The binder covered a patch of a Bacillales RNA polymerase sigma subunit where helices and loops present aromatic side chains, a methionine and several charged residues.

Target sequence: MSIAVEVLKSNYEGKEGSFIYSLHEECKFNKSAFWDYYNSIVDLTNETLLQDSLDQELSLMLSTTYVFIMRSLLWHFHPKDMYKVKGVPKNKLNLYIERLEIAYLGYFKGEVFKEELHDENLINPKYK

Starting sequence of the 86-residue minibinder: MSELEKAKEKAREFIAQSQDPDSIVYQAFFQPEGSPNFSPPLEPEQAEELLKKIDEAESLEELYALFEEYKKEHPGLMNVLFRALR

Predicted starting complex, target first:
């Protein structure tokens, strides 16, 4: 089992240290865990670039975690409910969301968007 | 009139949201049987007990200590409450 699959599965299961755990149990946008999750999607895409079909279970884990993240952010912005996440990036959230969308769609397309082509205002710490 | 009573009212509203299936608080922390690795939701009996303890608190210090105690088993839920009280 690759490291990318381990990180994805950790998020799917909500284990401590995952981005999903950060959102659910800490109610916190943990940027380090975000990048671990993001990088796992990109790595998984690289590992599957030449495959004719994608593993249904991995696709379920990716889809489930992606939906959970988007739901959590939607809930955070709900005007009349008390659910809130600490540390949601105020001025760069759209760039974080764009990163996830590109990585998510890239997995299903078998396409990796090159790091240097991303908006320079949000730099993946892996490439610093 | 007091900061204590304002905090109690906010906490009661929060606990009510945690028990209302139509609220985001409920939906965010509800877990079907067999959900892995998340802390459990407040069951109706636990919510009722917490509301009683909220009513009995005589100071903000006692109220916050009560919530810290519940945070040991319900960290996500209580983290949301702490933010709502601030």
């Amino acid at each position: 089992m690759s490291i990318a699959v381990e990180v994805l599965k950790s998020n799917y299961e909500g284990k401590e240290g995952s981005f999903i755990y950060s959102l659910h149990e800490e109610c916190k946008f943990n940027k380090s865990a975000f990048w671990d999750y993001y990088n796992s999607i990109v790595d998984l895409t690289n590992e599957t670039l030449l495959q004719d079909s994608l593993d249904q279970e991995l696709s379920l884990m990716l889809s489930t975690t992606y939906v959970f993240i988007m739901r959590s952010l939607l809930w955070h912005f709900h005007p009349k409910d008390m659910y809130k996440v600490k540390g949601v990036p105020k001025n760069k959230l759209n760039l974080y969301i764009e990163r996830l969308e590109i990585a998510y769609l890239g997995y299903f397309k078998g396409e990796v968007f090159k790091e240097e082509l991303h908006d320079e205002n949000l730099i993946n710490p892996k490439y610093k | 009139m007091s900061e204590l009573e304002k905090a109690k009212e906010k906490a009661r509203e929060f606990i009510a949201q945690s028990q209302d299936p139509d609220s985001i608080v409920y939906q965010a922390f509800f877990q079907p049987e067999g959900s892995p690795n998340f802390s459990p939701p407040l069951e109706p009996e636990q919510a009722e007990e917490l509301l009683k303890k909220i009513d009995e608190a005589e100071s903000l210090e006692e109220l916050y200590a009560l919530f810290e105690e519940y945070k040991k088993e319900h960290p996500g839920l209580m983290n949301v409450l702490f933010r709502a009280l601030r």

All structures and binding effects described here came from computation rather than measurement. Each trial made substitutions in the best binder so far, called the reference, which was initially the starting design.

## Trial 1: Phe29 and Phe38

Phe29 to Arg was combined with Phe38 to Tyr. Phe29, in helix 2, had touched target His24, Cys27 and Tyr83, while the loop residue Phe38 lay against target Gly14, Ile20, His24 and Glu25. The pair was predicted to weaken binding and was dropped. No reliable pose emerged, but both substitutions added polarity, which may have disturbed hydrophobic packing.

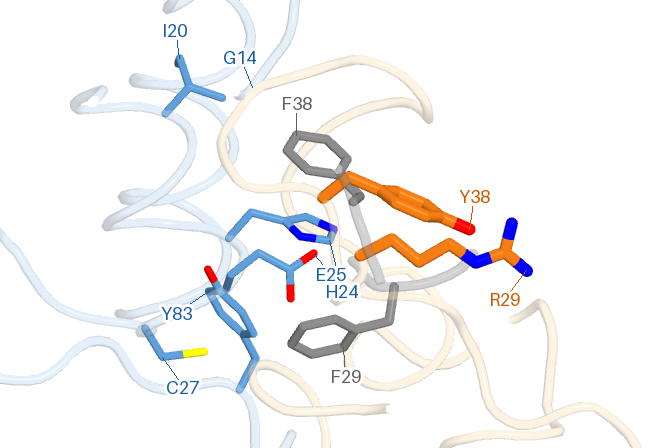
Phe29 to Arg and Phe38 to Tyr, overlaid on the reference pose near target Ile20, His24 and Tyr83, with old side chains gray, new ones orange and target residues blue. Only one of the repeated predictions is pictured each time, with dashes for its possible hydrogen bonds; some don't hold up in repeat predictions, and the text doesn't count them.

## Trial 2: Ile24 and Asn37

Ile24 to Arg came with Asn37 to Tyr. Ile24, in helix 2, had contacted target Trp75, His78, Asp81 and Tyr83; the loop residue Asn37 only grazed the target. This form was predicted to grip about as tightly, so the reference stayed. In a shifted pose, Arg24 kept Trp75 and a backbone hydrogen bond to Asp81, while Tyr37 met target Gly14 and Lys15. Gains and losses may have cancelled.

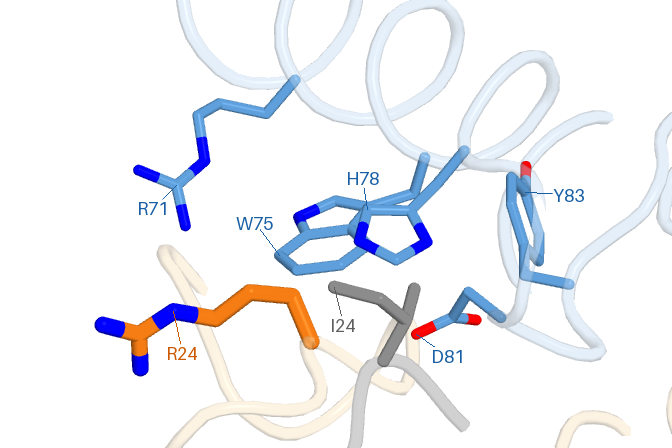
Ile24 to Arg beside target Trp75, His78 and Asp81.

## Trial 3: Arg83 and Ala84

Helix 5 received Arg83 to His and Ala84 to Ile. Arg83 had hydrogen-bonded to the backbone of target Cys27 and touched target Lys86; Ala84 just brushed target Met82. The predicted call was reduced binding, and neither was kept. The pose was too uncertain to show why.

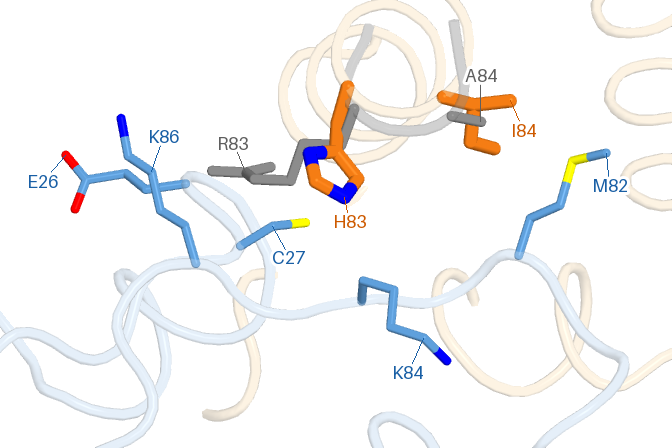
Arg83 to His and Ala84 to Ile, overlaid on the reference pose near target Cys27, Met82 and Lys86.

## Trial 4: Asn37

Asn37 to Tyr was tried alone, at a position skimming target Glu13, Gly14, Lys15 and Glu25. The substitution was expected to weaken binding and was set aside. The binder could not be placed confidently, but the contrast with trial 2 suggested that this tyrosine's effect depended on binder residue 24.

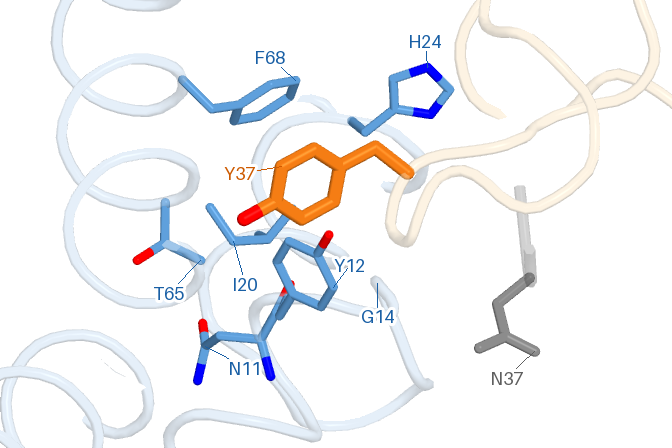
Asn37 to Tyr, overlaid on the reference pose near target Tyr12, Gly14 and Ile20.

## Trial 5: Ala28 and Phe38

Ala28 to Ser accompanied Phe38 to Ala. Ala28, in helix 2, had sat against target Trp75 and Tyr83, and Phe38 against the patch around target Ile20. This form was predicted to grip less tightly and was dropped. It had no dependable pose; either losing the ring or putting a hydroxyl among aromatics could have been costly.

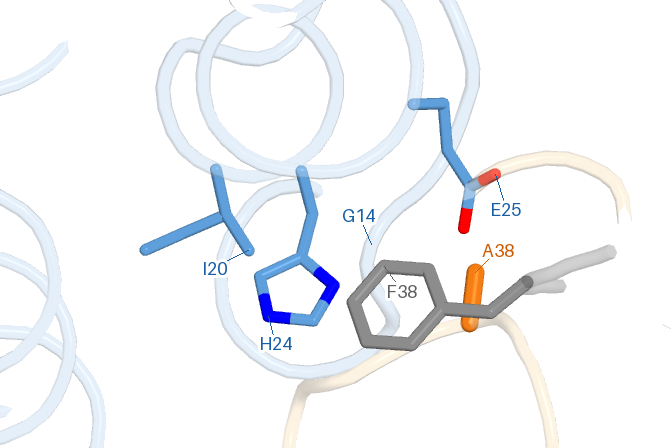
Phe38 to Ala beside target Gly14, Ile20, His24 and Glu25.

## Trial 6: Pro36 and Arg83

Pro36 to Tyr was paired with Arg83 to Asn. The loop proline had touched target Glu13, and the arginine target Cys27 and Lys86. The prediction was greatly enhanced binding, and this variant became the reference. Tyr36 made no lasting contact, whereas Asn83 hydrogen-bonded to the backbones of target Cys27 and Lys84. A short amide bridging two target loops was a plausible explanation, although neither substitution was tested alone.

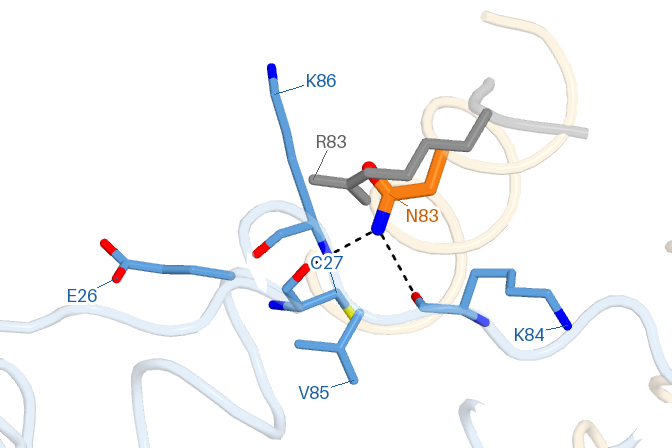
Arg83 to Asn beside target Cys27, Lys84 and Lys86.

## Trial 7: Arg86

Arg86 to Glu changed the binder's C-terminal residue, which had no stable contact with the target. It was predicted to strengthen binding and was carried forward. Glu86 formed a salt bridge with target Lys86, so the charge reversal probably turned repulsion into attraction.

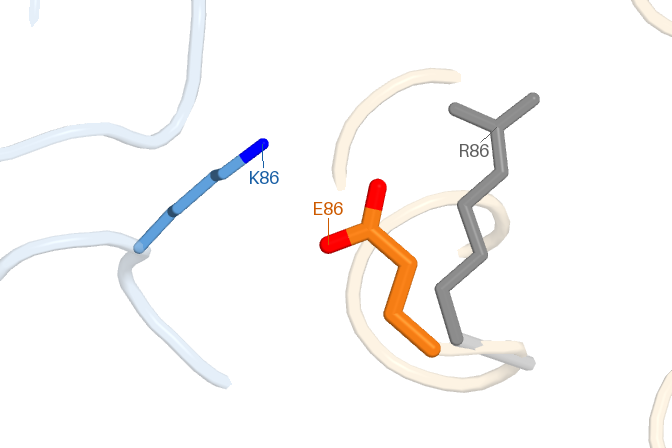
Arg86 to Glu beside target Lys86.

## Trial 8: Ile24 and Ala84

Ile24 to Pro was made with Ala84 to Leu. Ile24 had occupied the site around target Trp75, and Ala84 now rested on target Met82. This form's computed grip was looser, and it was discarded. Leu84 added target Lys84, but Pro24 lost target His78 and Tyr83. The backbone hydrogen bonds from binder residues 24 and 25 to target Asp81 also disappeared. Proline lacks a backbone NH, which may have contributed.

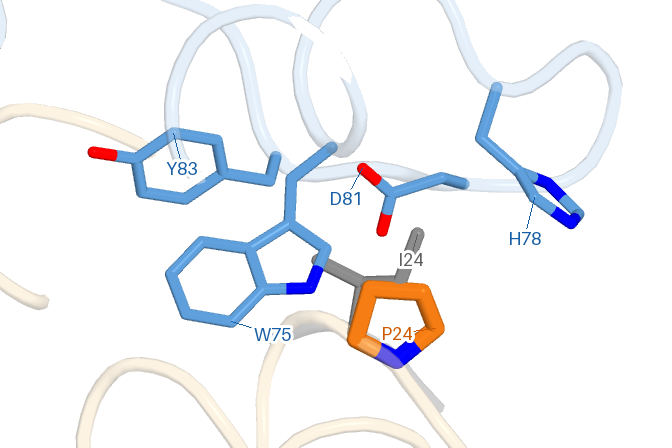
Ile24 to Pro beside target Trp75, His78, Asp81 and Tyr83.

## Trial 9: Ser39

Ser39 to Thr altered a loop residue that hydrogen-bonded to target Glu25 through both backbone and side chain. The predicted call was reduced binding, so serine stayed. Threonine kept both bonds, and the contacts did not explain the loss.

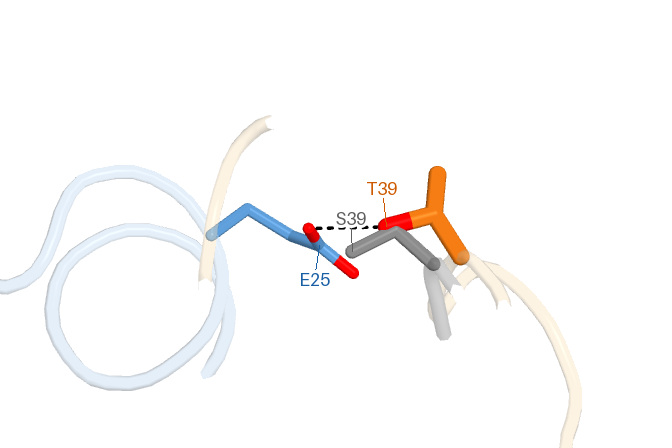
Ser39 to Thr beside target Glu25.

## Trial 10: Phe38

Phe38 to Tyr, now alone, added a hydroxyl to the ring lying on target Gly14, Ile20, His24 and Glu25. It was predicted to weaken binding and was not kept. Tyr38 retained only Ile20 and His24, suggesting that the site could not take the hydroxyl without displacing the ring.

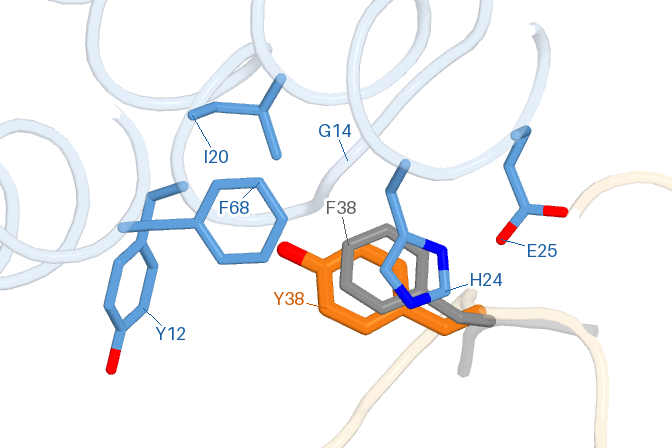
Phe38 to Tyr beside target Gly14, Ile20, His24 and Glu25.

## Trial 11: Phe29

Phe29 to Tyr modified a ring that, in this reference, touched only target His24. The tyrosine form was expected to grip about as tightly, and the reference stood. Tyr29 added a hydrogen bond to the His24 backbone and contact with target Tyr83. The cost of stripping water from the hydroxyl may have offset these gains.

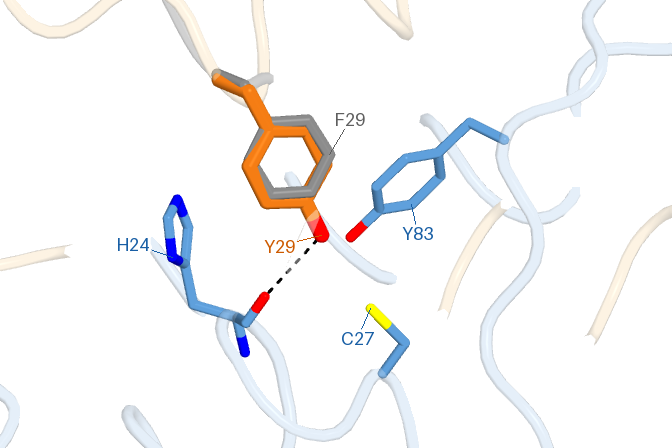
Phe29 to Tyr beside target His24, Cys27 and Tyr83.

## Trial 12: Lys10 and Ala84

Lys10 to Asp, in helix 1, was combined with Ala84 to Thr. Lys10 had grazed target Met82, while Ala84 lay against it. The prediction was reduced binding, and both were dropped. Asp10 remained marginal, and Thr84 gained a hydrogen bond to the Met82 backbone. These contacts did not account for the result, though both new residues generally suit helices less well.

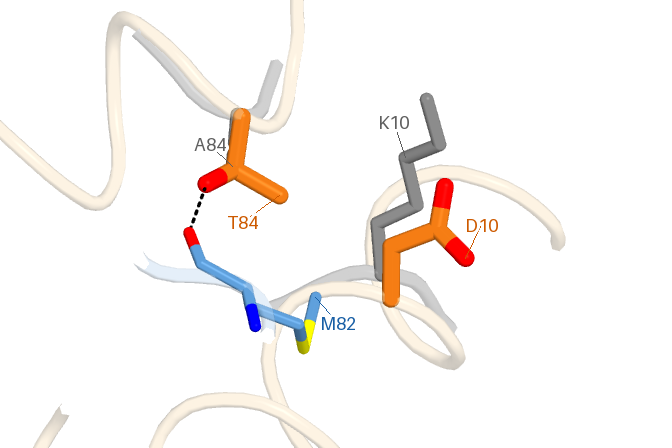
Lys10 to Asp and Ala84 to Thr around target Met82.

## Trial 13: Ile24

Ile24 to Ala shortened the side chain facing target Trp75, His78, Asp81 and Tyr83. It was predicted to leave binding about unchanged and was not adopted. Of those partners, Ala24 lost only Tyr83, and its backbone still bonded to Asp81. That bond may have mattered more than side-chain bulk.

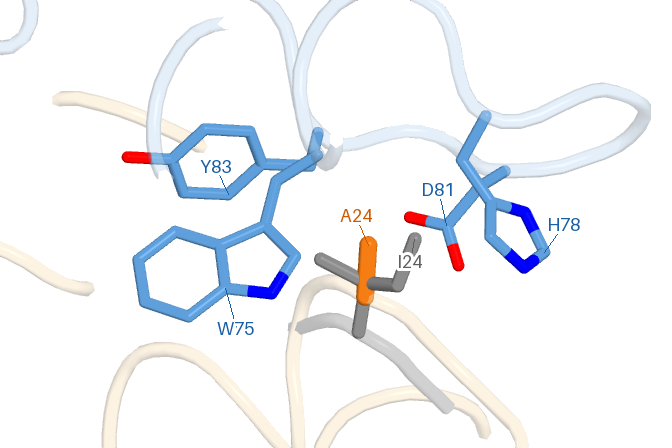
Ile24 to Ala beside target Trp75, His78, Asp81 and Tyr83.

## Trial 14: Ile24 and Asn83

Ile24 to Lys and Asn83 to Val changed the residue beside target Trp75 and the bridge between target Cys27 and Lys84. This form was predicted to grip far less tightly and was rejected. Lys24 lost target Tyr83, while Val83 touched both loops without hydrogen-bonding to either. Since position 24 had accepted alanine and, in trial 2, arginine, the missing amide seemed the likelier cause, though it was not isolated.

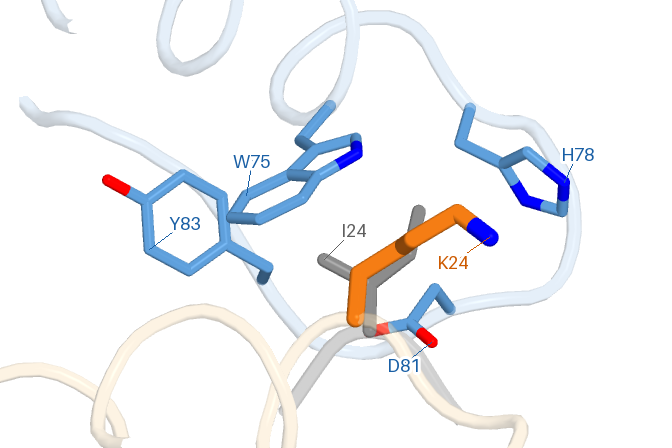
Ile24 to Lys beside target Trp75, His78, Asp81 and Tyr83.

## Trial 15: Ser23

Ser23 to His enlarged a loop residue that only brushed target Asp81. The predicted call was essentially no change, so serine remained. His23 hydrogen-bonded to Asp81, but binder Ala84 lost contact with target Met82, possibly cancelling the benefit.

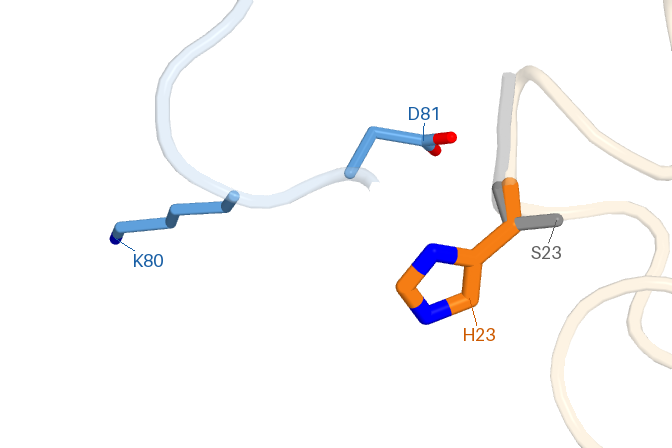
Ser23 to His beside target Lys80 and Asp81.

## Trial 16: Phe14 and Ala28

Phe14 to Arg came with Ala28 to Tyr. Phe14, in helix 1, had rested on target Met82, and Ala28 on target Trp75 and Tyr83. The pair was expected to weaken binding greatly and was discarded. Arg14 still touched Met82, and Tyr28 reached target Phe68 and hydrogen-bonded to target Ser72 and Tyr83. However, Met82 lost its contact with binder Glu13 and its hydrogen bond from binder Gln17. Charge beside the methionine or crowding at position 28 may have outweighed the additions.

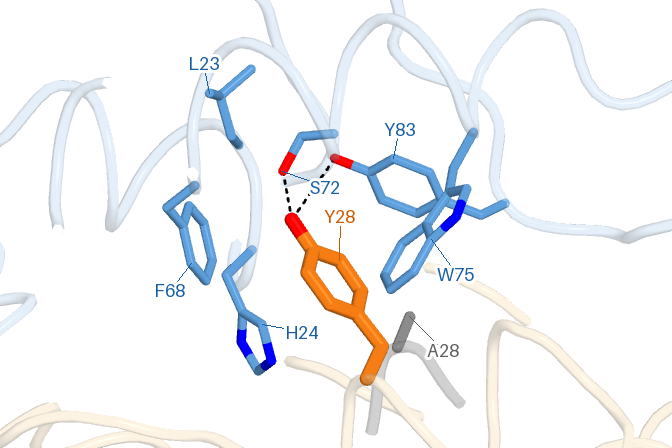
Ala28 to Tyr among target Phe68, Ser72, Trp75 and Tyr83.

## Trial 17: Ile24 and Gly76

Ile24 to Phe, beside target Trp75, was paired with Gly76 to Val in helix 5, where the glycine backbone had bonded to target Glu25. This form's modelled grip was far looser, and it was dropped. Phe24 reached target Leu74, while Val76 met target His24 and lost the Glu25 bond. The pose shifted, and binder Ala28 lost its backbone bond to His24. Extra bulk at either position may have pushed the binder out of register.

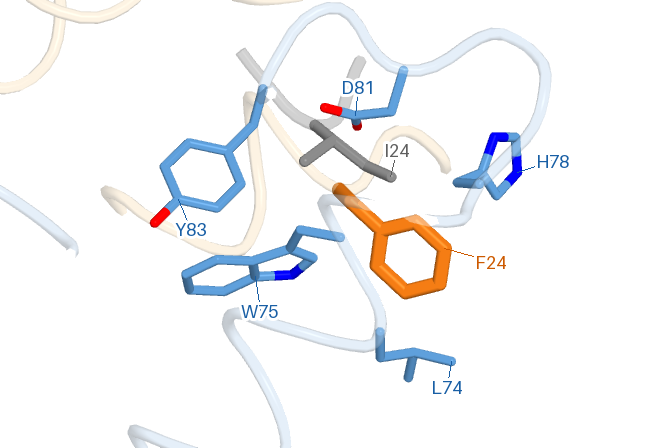
Ile24 to Phe beside target Leu74, Trp75 and His78.

## Trial 18: Tyr36 and Pro75

Tyr36 to Pro restored the starting loop residue, alongside Pro75 to Lys in helix 5. Tyr36 had lacked a steady partner, and Pro75 had scarcely reached target Glu25. The prediction was enhanced binding, and both were kept. Pro36 held no stable contact, whereas Lys75 hydrogen-bonded to target Tyr21 and lay against Glu25. A long, positive side chain plausibly suited this acidic edge, although the proline may also have helped by stiffening its loop.

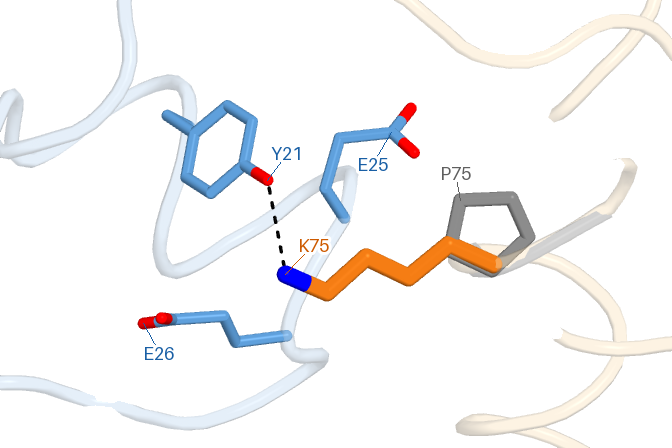
Pro75 to Lys beside target Tyr21, Glu25 and Glu26.

## The resulting design

The best design overall came from trial 18 and was predicted to bind far better than the start, with a confidently modelled interface. Its net substitutions were Pro75 to Lys, Arg83 to Asn and Arg86 to Glu.

Final sequence: MSELEKAKEKAREFIAQSQDPDSIVYQAFFQPEGSPNFSPPLEPEQAEELLKKIDEAESLEELYALFEEYKKEHKGLMNVLFNALE

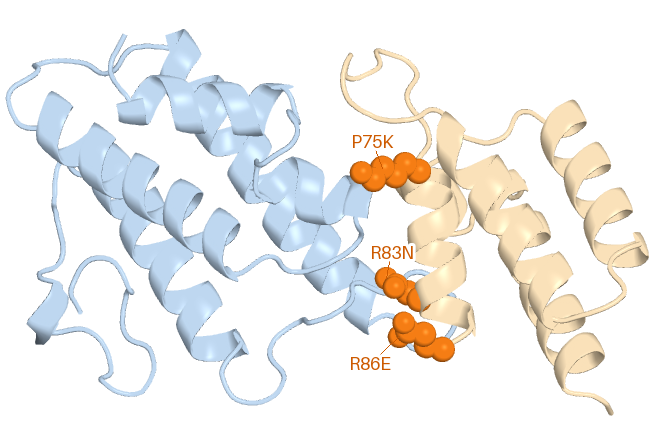
The final complex, with the target pale blue, the binder pale orange and side chains that differ from the start as orange spheres.

## What this target wants from a binder

The predictions favored a nonpolar center: phenylalanine at binder position 38 against target Ile20 and His24, a small alanine at 28 against target Trp75 and Tyr83, and binder Phe14, Val25 and Ala84 around target Met82. Position 24 accepted isoleucine or alanine, each with its backbone bonded to target Asp81.

Around that center, they favored well-placed polar groups: asparagine at 83 bridging the backbones of target Cys27 and Lys84, glutamate at 86 facing target Lys86, and binder Ser39, Lys75 and Gly76 around target Glu25.

They disfavored tyrosine at 37 or 38 and threonine at 39 as single substitutions. Evidence from pairs only also argued against proline at 24, valine at 76 or 83, arginine at 14 and bulk at 28. Extra hydrogen bonds from positions 23 and 29 brought no predicted gain.